A glutamate on an exposed helix stood out in this site, lying within reach of an arginine, a leucine, a tyrosine and a phenylalanine of the starting antibody Fv. It belonged to the target, a MerR family transcriptional regulator from Polaribacter. All structures described here were predicted, and each effect came from comparing computed interfaces, with nothing measured.

Target sequence: MEYNIIASPLANSTYLQNIDYLEMHWSEKEVINFITKVSDIIIILKLSPETFKKWEKDKTIHKVEVLKQITLYYQIATKDVELLLFFNNLQDPNKLNEFLQ

Starting binder: VH: QVKLVESGGGVVQPGRSLRLSCEASGFEISGSDMHWVRQAPGKGLEWVAVIRWGKALKYYADSVKGRFTISRDNSKNTVFMQMDSLRAEDTAVYYCHRRRSNYTDGNLYWGQGTLVTVSS VL: DIQMTQSPSTLSASVGDRVTITCRASQFLMFGVAWYQQKPGKAPKLLIYKDSELKSGVPSRFSGSGSETHFTLTISSLQPDDVATYYCQESQFPFATFGQGTKVEIK

The prefixes H: and L: mark the binder's heavy and light chains, and residues without a prefix are the target's. Numbering is sequential along each chain and follows no antibody scheme. Each variant was made from the best design so far, called the parent.

At the outset, CDR-H2 faced that glutamate, Glu23, and its acidic neighbours Asp20 and Glu28. The light chain covered a more hydrophobic surface that included Ile5, Tyr15, Leu16, Ile35 and Ile42.

The first edit, H:p.Trp53His, replaced a CDR-H2 tryptophan that rested against Asp20. Predicted binding with the histidine improved. The new side chain formed a hydrogen bond to Asp20, and a small polar ring probably suited the carboxylate better than a bulky indole that merely leaned on it. This variant became the parent.

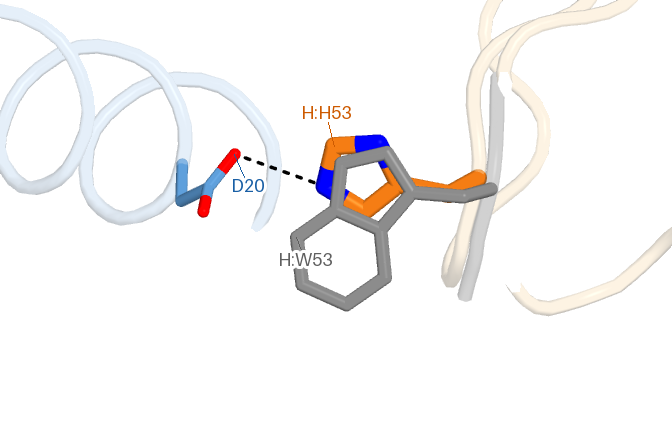
H:p.Trp53His beside Asp20, with the old side chain gray, the new one orange and the target residue blue. These views use one predicted model apiece and draw its polar contacts as dashes; the text goes by what most predictions agree on, which may be fewer bonds.

In CDR-L1, L:p.Phe28Tyr added a hydroxyl to a ring that lay on Ile5 and Ile42. The sequence containing it was predicted to bind the target with about the same tightness. The tyrosine touched Ser39 and Ile42 and made a backbone hydrogen bond to Ser39, but no longer met Ile5. Gain and loss may have cancelled, and the parent was retained.

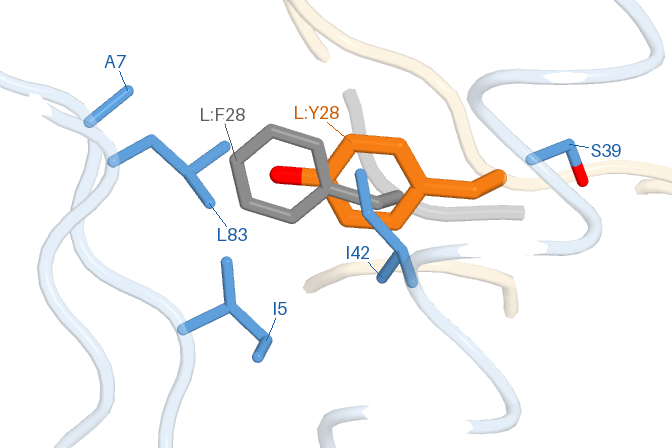
L:p.Phe28Tyr among the target's Ile5, Ala7, Ser39, Ile42 and Leu83.

H:p.Leu57Val shortened a CDR-H2 side chain that sat against Glu23. The computed affinity was essentially unaltered. Valine still reached Glu23, and H:Tyr59 now packed against the glutamate to which it was already hydrogen bonded. The extra length of leucine seemed dispensable, but the parent stayed as it was.

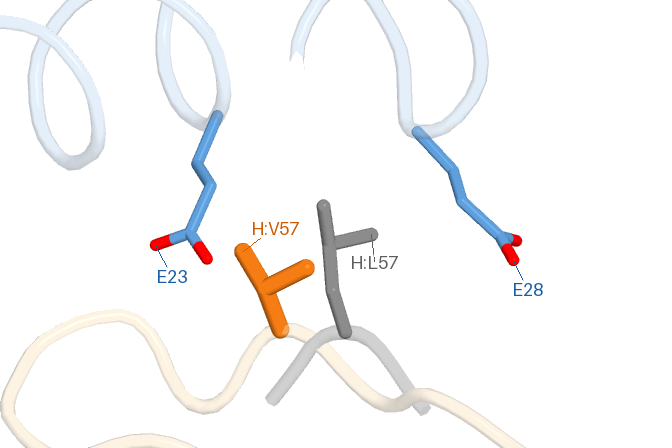
H:p.Leu57Val near the target's Glu23 and Glu28.

The variant H:p.Leu57Val + L:p.Phe28Tyr changed both the leucine on Glu23 and the phenylalanine on Ile5 and Ile42. Its complex with the target was expected to form more readily. H:Val57 kept its contact with Glu23, while L:Tyr28 now touched Ile5 as well as Ser39 and Ile42 and made the backbone hydrogen bond to Ser39. Since neither edit had helped alone, the gain belonged to the pair, perhaps through small adjustments of fit that added up. Both were carried forward.

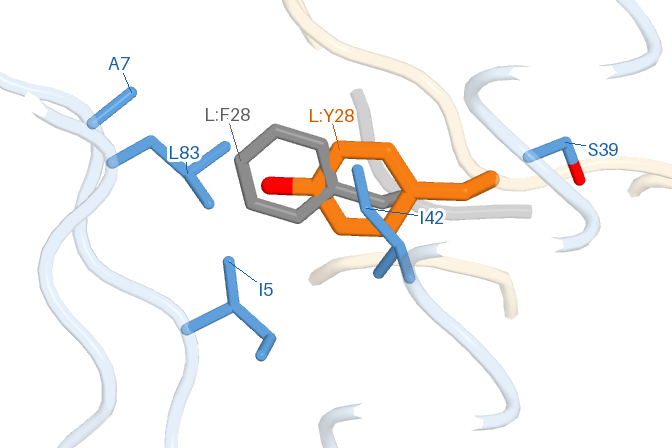
L:p.Phe28Tyr in the paired variant, with the target's Ile5, Ala7, Ser39, Ile42 and Leu83.

L:p.Phe31Leu removed a CDR-L1 ring that spanned Asn12, Tyr15 and Leu16. In the model, this form performed on a par with the parent. Leucine held Tyr15 and Leu16 but gave up Asn12. Elsewhere, the hydrogen bond from L:Gln92 to Tyr15 and contacts with Ile19 and Ser39 disappeared, while packing on Val31, Ile32 and Phe86 was gained. An aromatic ring was apparently not essential here. The edit was not adopted.

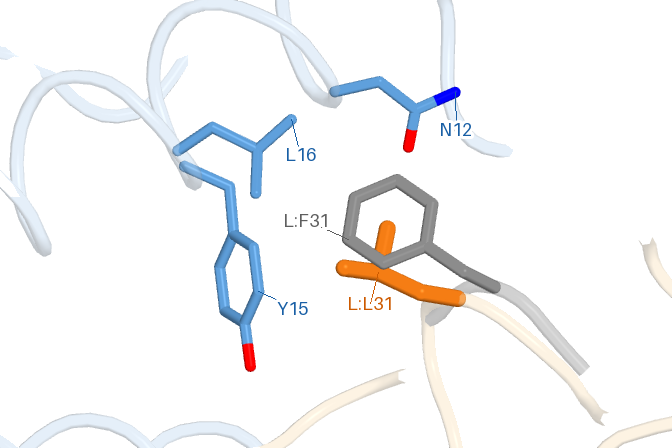
L:p.Phe31Leu facing the target's Asn12, Tyr15 and Leu16.

L:p.Tyr28Leu put an aliphatic side chain in place of the tyrosine that covered Ile5, Ser39 and Ile42. With this edit, the modelled binder appeared to hold the target less tightly. Leucine reached only Ile42, and the backbone hydrogen bond was gone. L:Gln27 also left Ser39, although L:Met30 picked up Phe86. A broad ring probably bridged this patch in a way that leucine could not, and the tyrosine stayed.

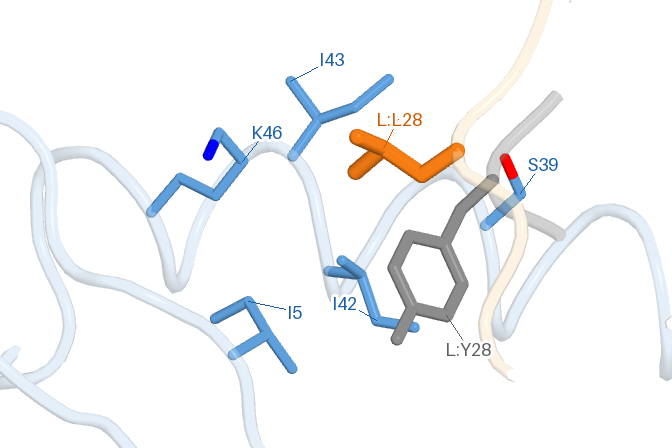
L:p.Tyr28Leu with the target's Ile5, Ser39, Ile42, Ile43 and Lys46.

H:p.Arg52Asn exchanged the CDR-H2 arginine that formed salt bridges with Asp20 and Glu23 and lay along the latter. Predicted binding worsened greatly. The variant could not be placed reliably on the target, so its contacts could not be described. Asparagine is short and neutral, and it presumably could neither span the two carboxylates, about a helical turn apart, nor offset their charge. The arginine was kept.

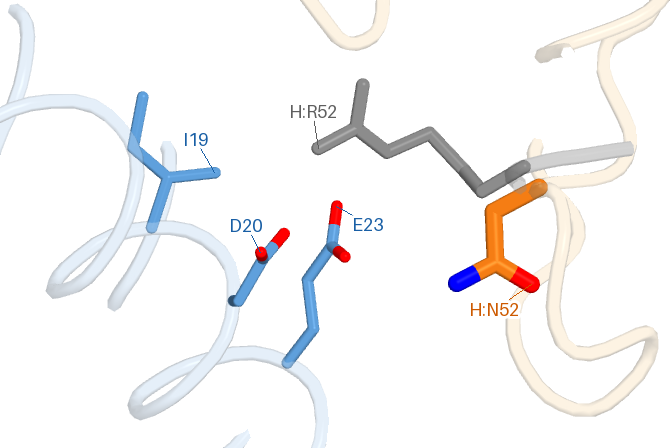
H:p.Arg52Asn laid onto the parent's pose, with the target's Ile19, Asp20 and Glu23.

H:p.Ile29Phe enlarged a CDR-H1 residue that had no lasting contact with the target. The resulting sequence was computed to bind about as tightly as before. Phenylalanine found no steady partner either, which suggested that the position lay outside the interface. The parent was unchanged.

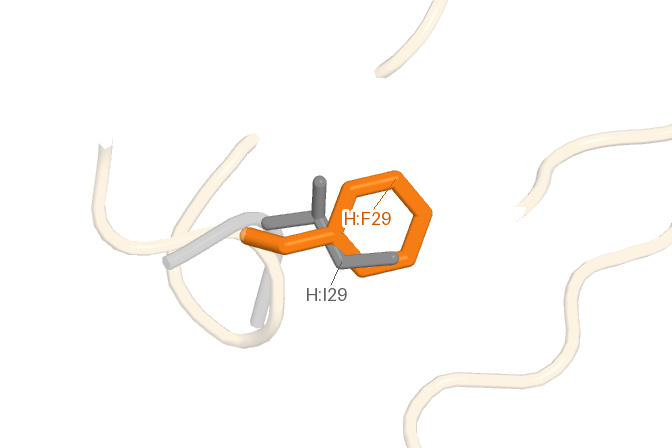
H:p.Ile29Phe, with no target residue near enough to be drawn.

H:p.Tyr59Ser + L:p.Tyr28Arg replaced a tyrosine in each chain. H:Tyr59 had been hydrogen bonded to Glu23 and had rested on Glu23 and Glu28, while L:Tyr28 had covered Ile5, Ser39 and Ile42. Predicted affinity was severely compromised. No dependable arrangement of the complex emerged. Removing a ring from both the acidic and the hydrophobic patch may have left too little to hold the binder in place, but this variant could not apportion the loss. Neither edit was kept.

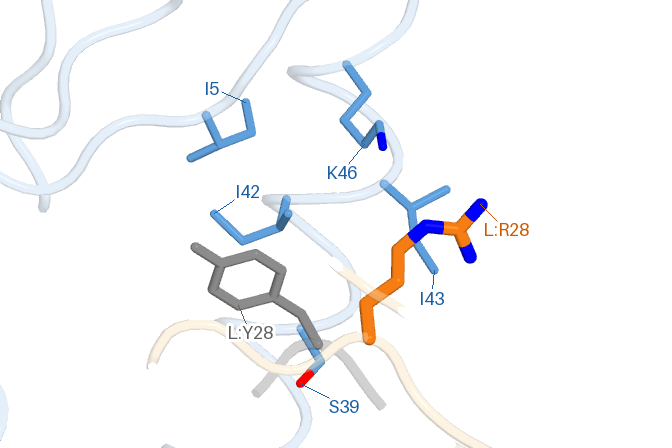
L:p.Tyr28Arg from the paired variant, with the target's Ile5, Ser39, Ile42, Ile43 and Lys46.

L:p.Phe31Trp set a larger ring where phenylalanine met Asn12, Tyr15 and Leu16. The complex was expected to form about as readily as the parent's. Tryptophan touched only Tyr15. Around it, L:Gln27 moved from Ser39 to a hydrogen bond with Thr36 and L:Met30 reached Ile42, whereas L:Gln92 lost its hydrogen bond to Tyr15 and L:Phe93 left Ile19. The loops seemed to absorb the bulk by trading contacts, and phenylalanine remained.

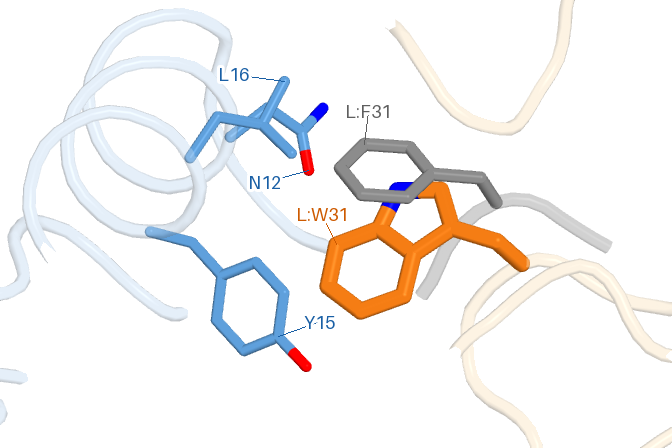
L:p.Phe31Trp facing the target's Asn12, Tyr15 and Leu16.

H:p.Tyr59Ile took both ring and hydroxyl from the residue that engaged Glu23 and Glu28. Against the target, this form was predicted to perform far worse than the parent. Isoleucine still touched Glu28 but lost all hold on Glu23, and a new contact between L:Pro94 and Val31 did not compensate. Hydrophobic bulk alone seemed a poor substitute for the reach and hydrogen bond of tyrosine. The edit was discarded.

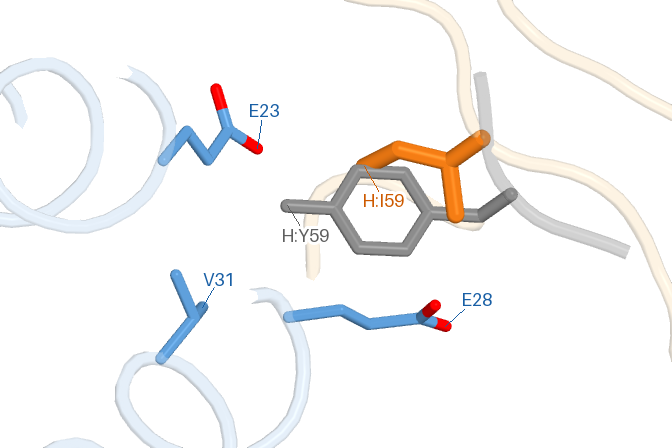
H:p.Tyr59Ile near the target's Glu23, Glu28 and Val31.

L:p.Phe31Val placed a short, branched side chain where the ring lay across Asn12, Tyr15 and Leu16. With valine, the binder appeared in the prediction to bind less tightly. The new residue met only Leu16. Other light chain contacts with Ile19, Ile32 and Ser39 lapsed, though L:Met30 gained Leu83 and Phe86. Phenylalanine, leucine and tryptophan had all reached Tyr15, so falling short of it was the likely fault. The parent stood.

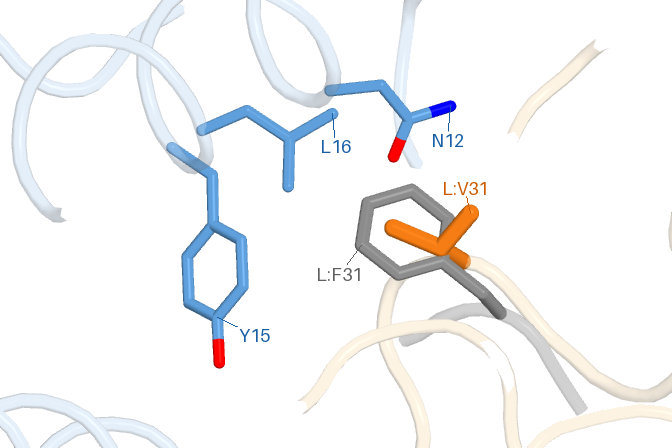
L:p.Phe31Val facing the target's Asn12, Tyr15 and Leu16.

H:p.Tyr59Asn substituted a small amide for the tyrosine that bonded to Glu23 and lay against both it and Glu28. Computed binding worsened sharply. Asparagine only grazed the two glutamates. Although it can donate hydrogen bonds, it was probably too short to deliver one here. Together with the isoleucine result, this suggested that the position needed a donor at the end of a long, flat side chain, and tyrosine was retained.

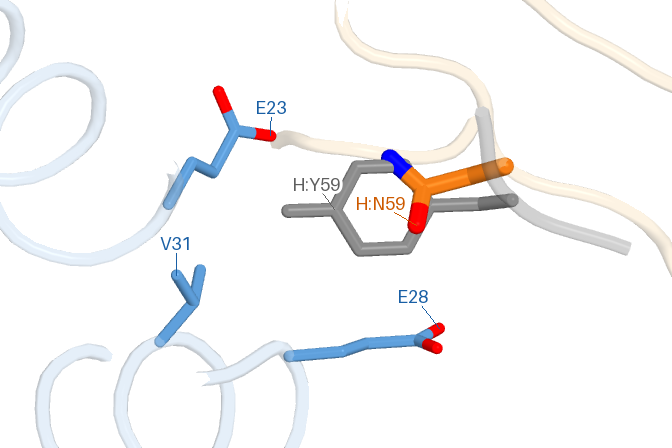
H:p.Tyr59Asn near the target's Glu23, Glu28 and Val31.

L:p.Ser91Leu changed a CDR-L3 serine that made no consistent contact with the target. The sequence containing it was predicted to bind more tightly. Leucine made no such contact either, but L:Gln27 gained a hydrogen bond to Thr36 and L:Pro94 met Val31, while L:Gln92 lost its hydrogen bond to Tyr15 and L:Phe93 left Ile19. Similar shifts had occurred without benefit, so the contacts did not explain the gain. Leucine may have steadied the loop from within. This variant became the parent.

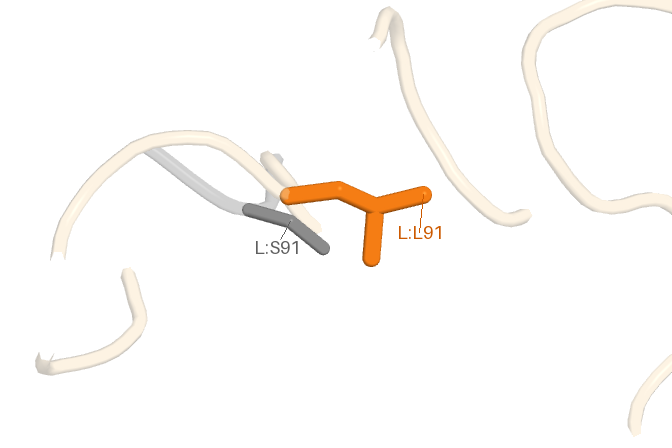
L:p.Ser91Leu, with no target residue near enough to be drawn.

L:p.Met30Leu replaced a CDR-L1 methionine that rested on Tyr15 in the parent. Modelled affinity was improved. Leucine rested on the same tyrosine, so no new contact accounted for the difference. Having fewer rotatable bonds than methionine, it may have filled the space more snugly or given up less freedom in doing so. The edit was carried forward.

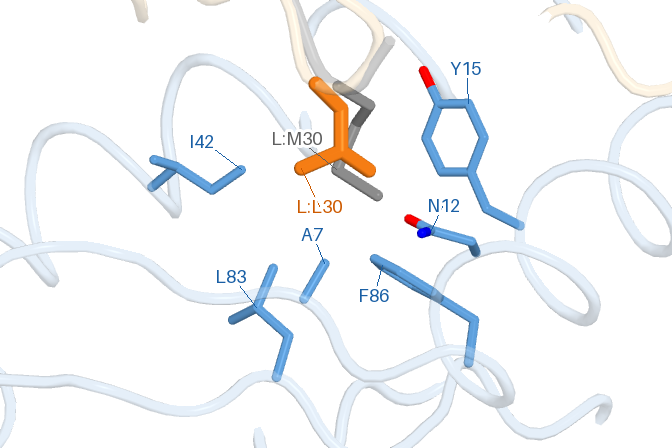
L:p.Met30Leu among the target's Ala7, Asn12, Tyr15, Ile42, Leu83 and Phe86.

L:p.Ala96Ser added a hydroxyl to a CDR-L3 alanine that had no steady partner on the target. The complex was predicted to form about as readily as before. Serine likewise stayed out of regular contact, and so small a change probably left the binding surface undisturbed. It was not taken up.

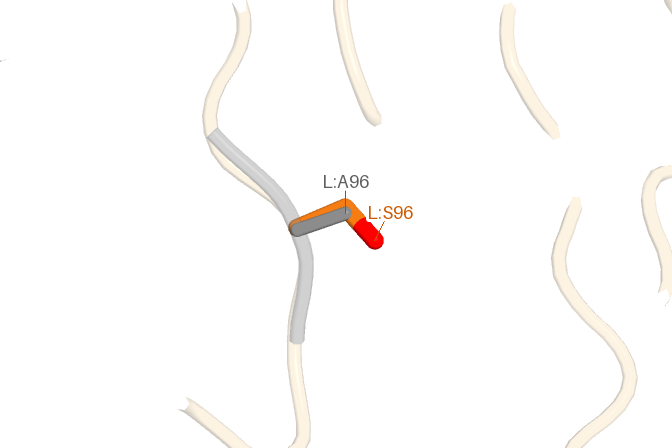
L:p.Ala96Ser, with no target residue near enough to be drawn.

The best design overall carried H:p.Trp53His + H:p.Leu57Val + L:p.Phe28Tyr + L:p.Met30Leu + L:p.Ser91Leu. It was predicted to bind far better than the starting Fv, and its interface was modelled with confidence.

Final binder: VH: QVKLVESGGGVVQPGRSLRLSCEASGFEISGSDMHWVRQAPGKGLEWVAVIRHGKAVKYYADSVKGRFTISRDNSKNTVFMQMDSLRAEDTAVYYCHRRRSNYTDGNLYWGQGTLVTVSS VL: DIQMTQSPSTLSASVGDRVTITCRASQYLLFGVAWYQQKPGKAPKLLIYKDSELKSGVPSRFSGSGSETHFTLTISSLQPDDVATYYCQELQFPFATFGQGTKVEIK

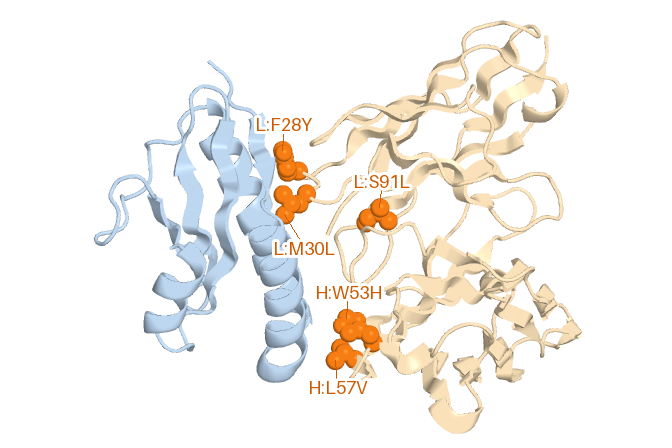
The whole final complex, with the target pale blue, the binder pale orange and the side chains that differ from the start as orange spheres.

On the acidic side of this target, the predictions favored polar groups with enough reach to meet the carboxylates. H:Arg52 bridged Asp20 and Glu23, H:Tyr59 offered a hydroxyl to Glu23 and packed against it and Glu28, and H:His53 suited Asp20 better than tryptophan had. The largest predicted losses followed replacement of that arginine or tyrosine with shorter side chains, which made these the chief edits to avoid.

On the hydrophobic side, the predictions favored an aromatic ring at L:28 over Ile5 and Ile42, at its best as tyrosine paired with H:Val57. They also favored leucine at L:30 against Tyr15, and a hydrophobic side chain at L:31 long enough to reach that same tyrosine. Leucine at L:28 and valine at L:31 each covered less of the surface and lowered predicted affinity. CDR-L3 completed the interface along Val31, Ile32 and Ile35, and within that loop the predictions preferred leucine to serine at L:91, even though neither steadily touched the target.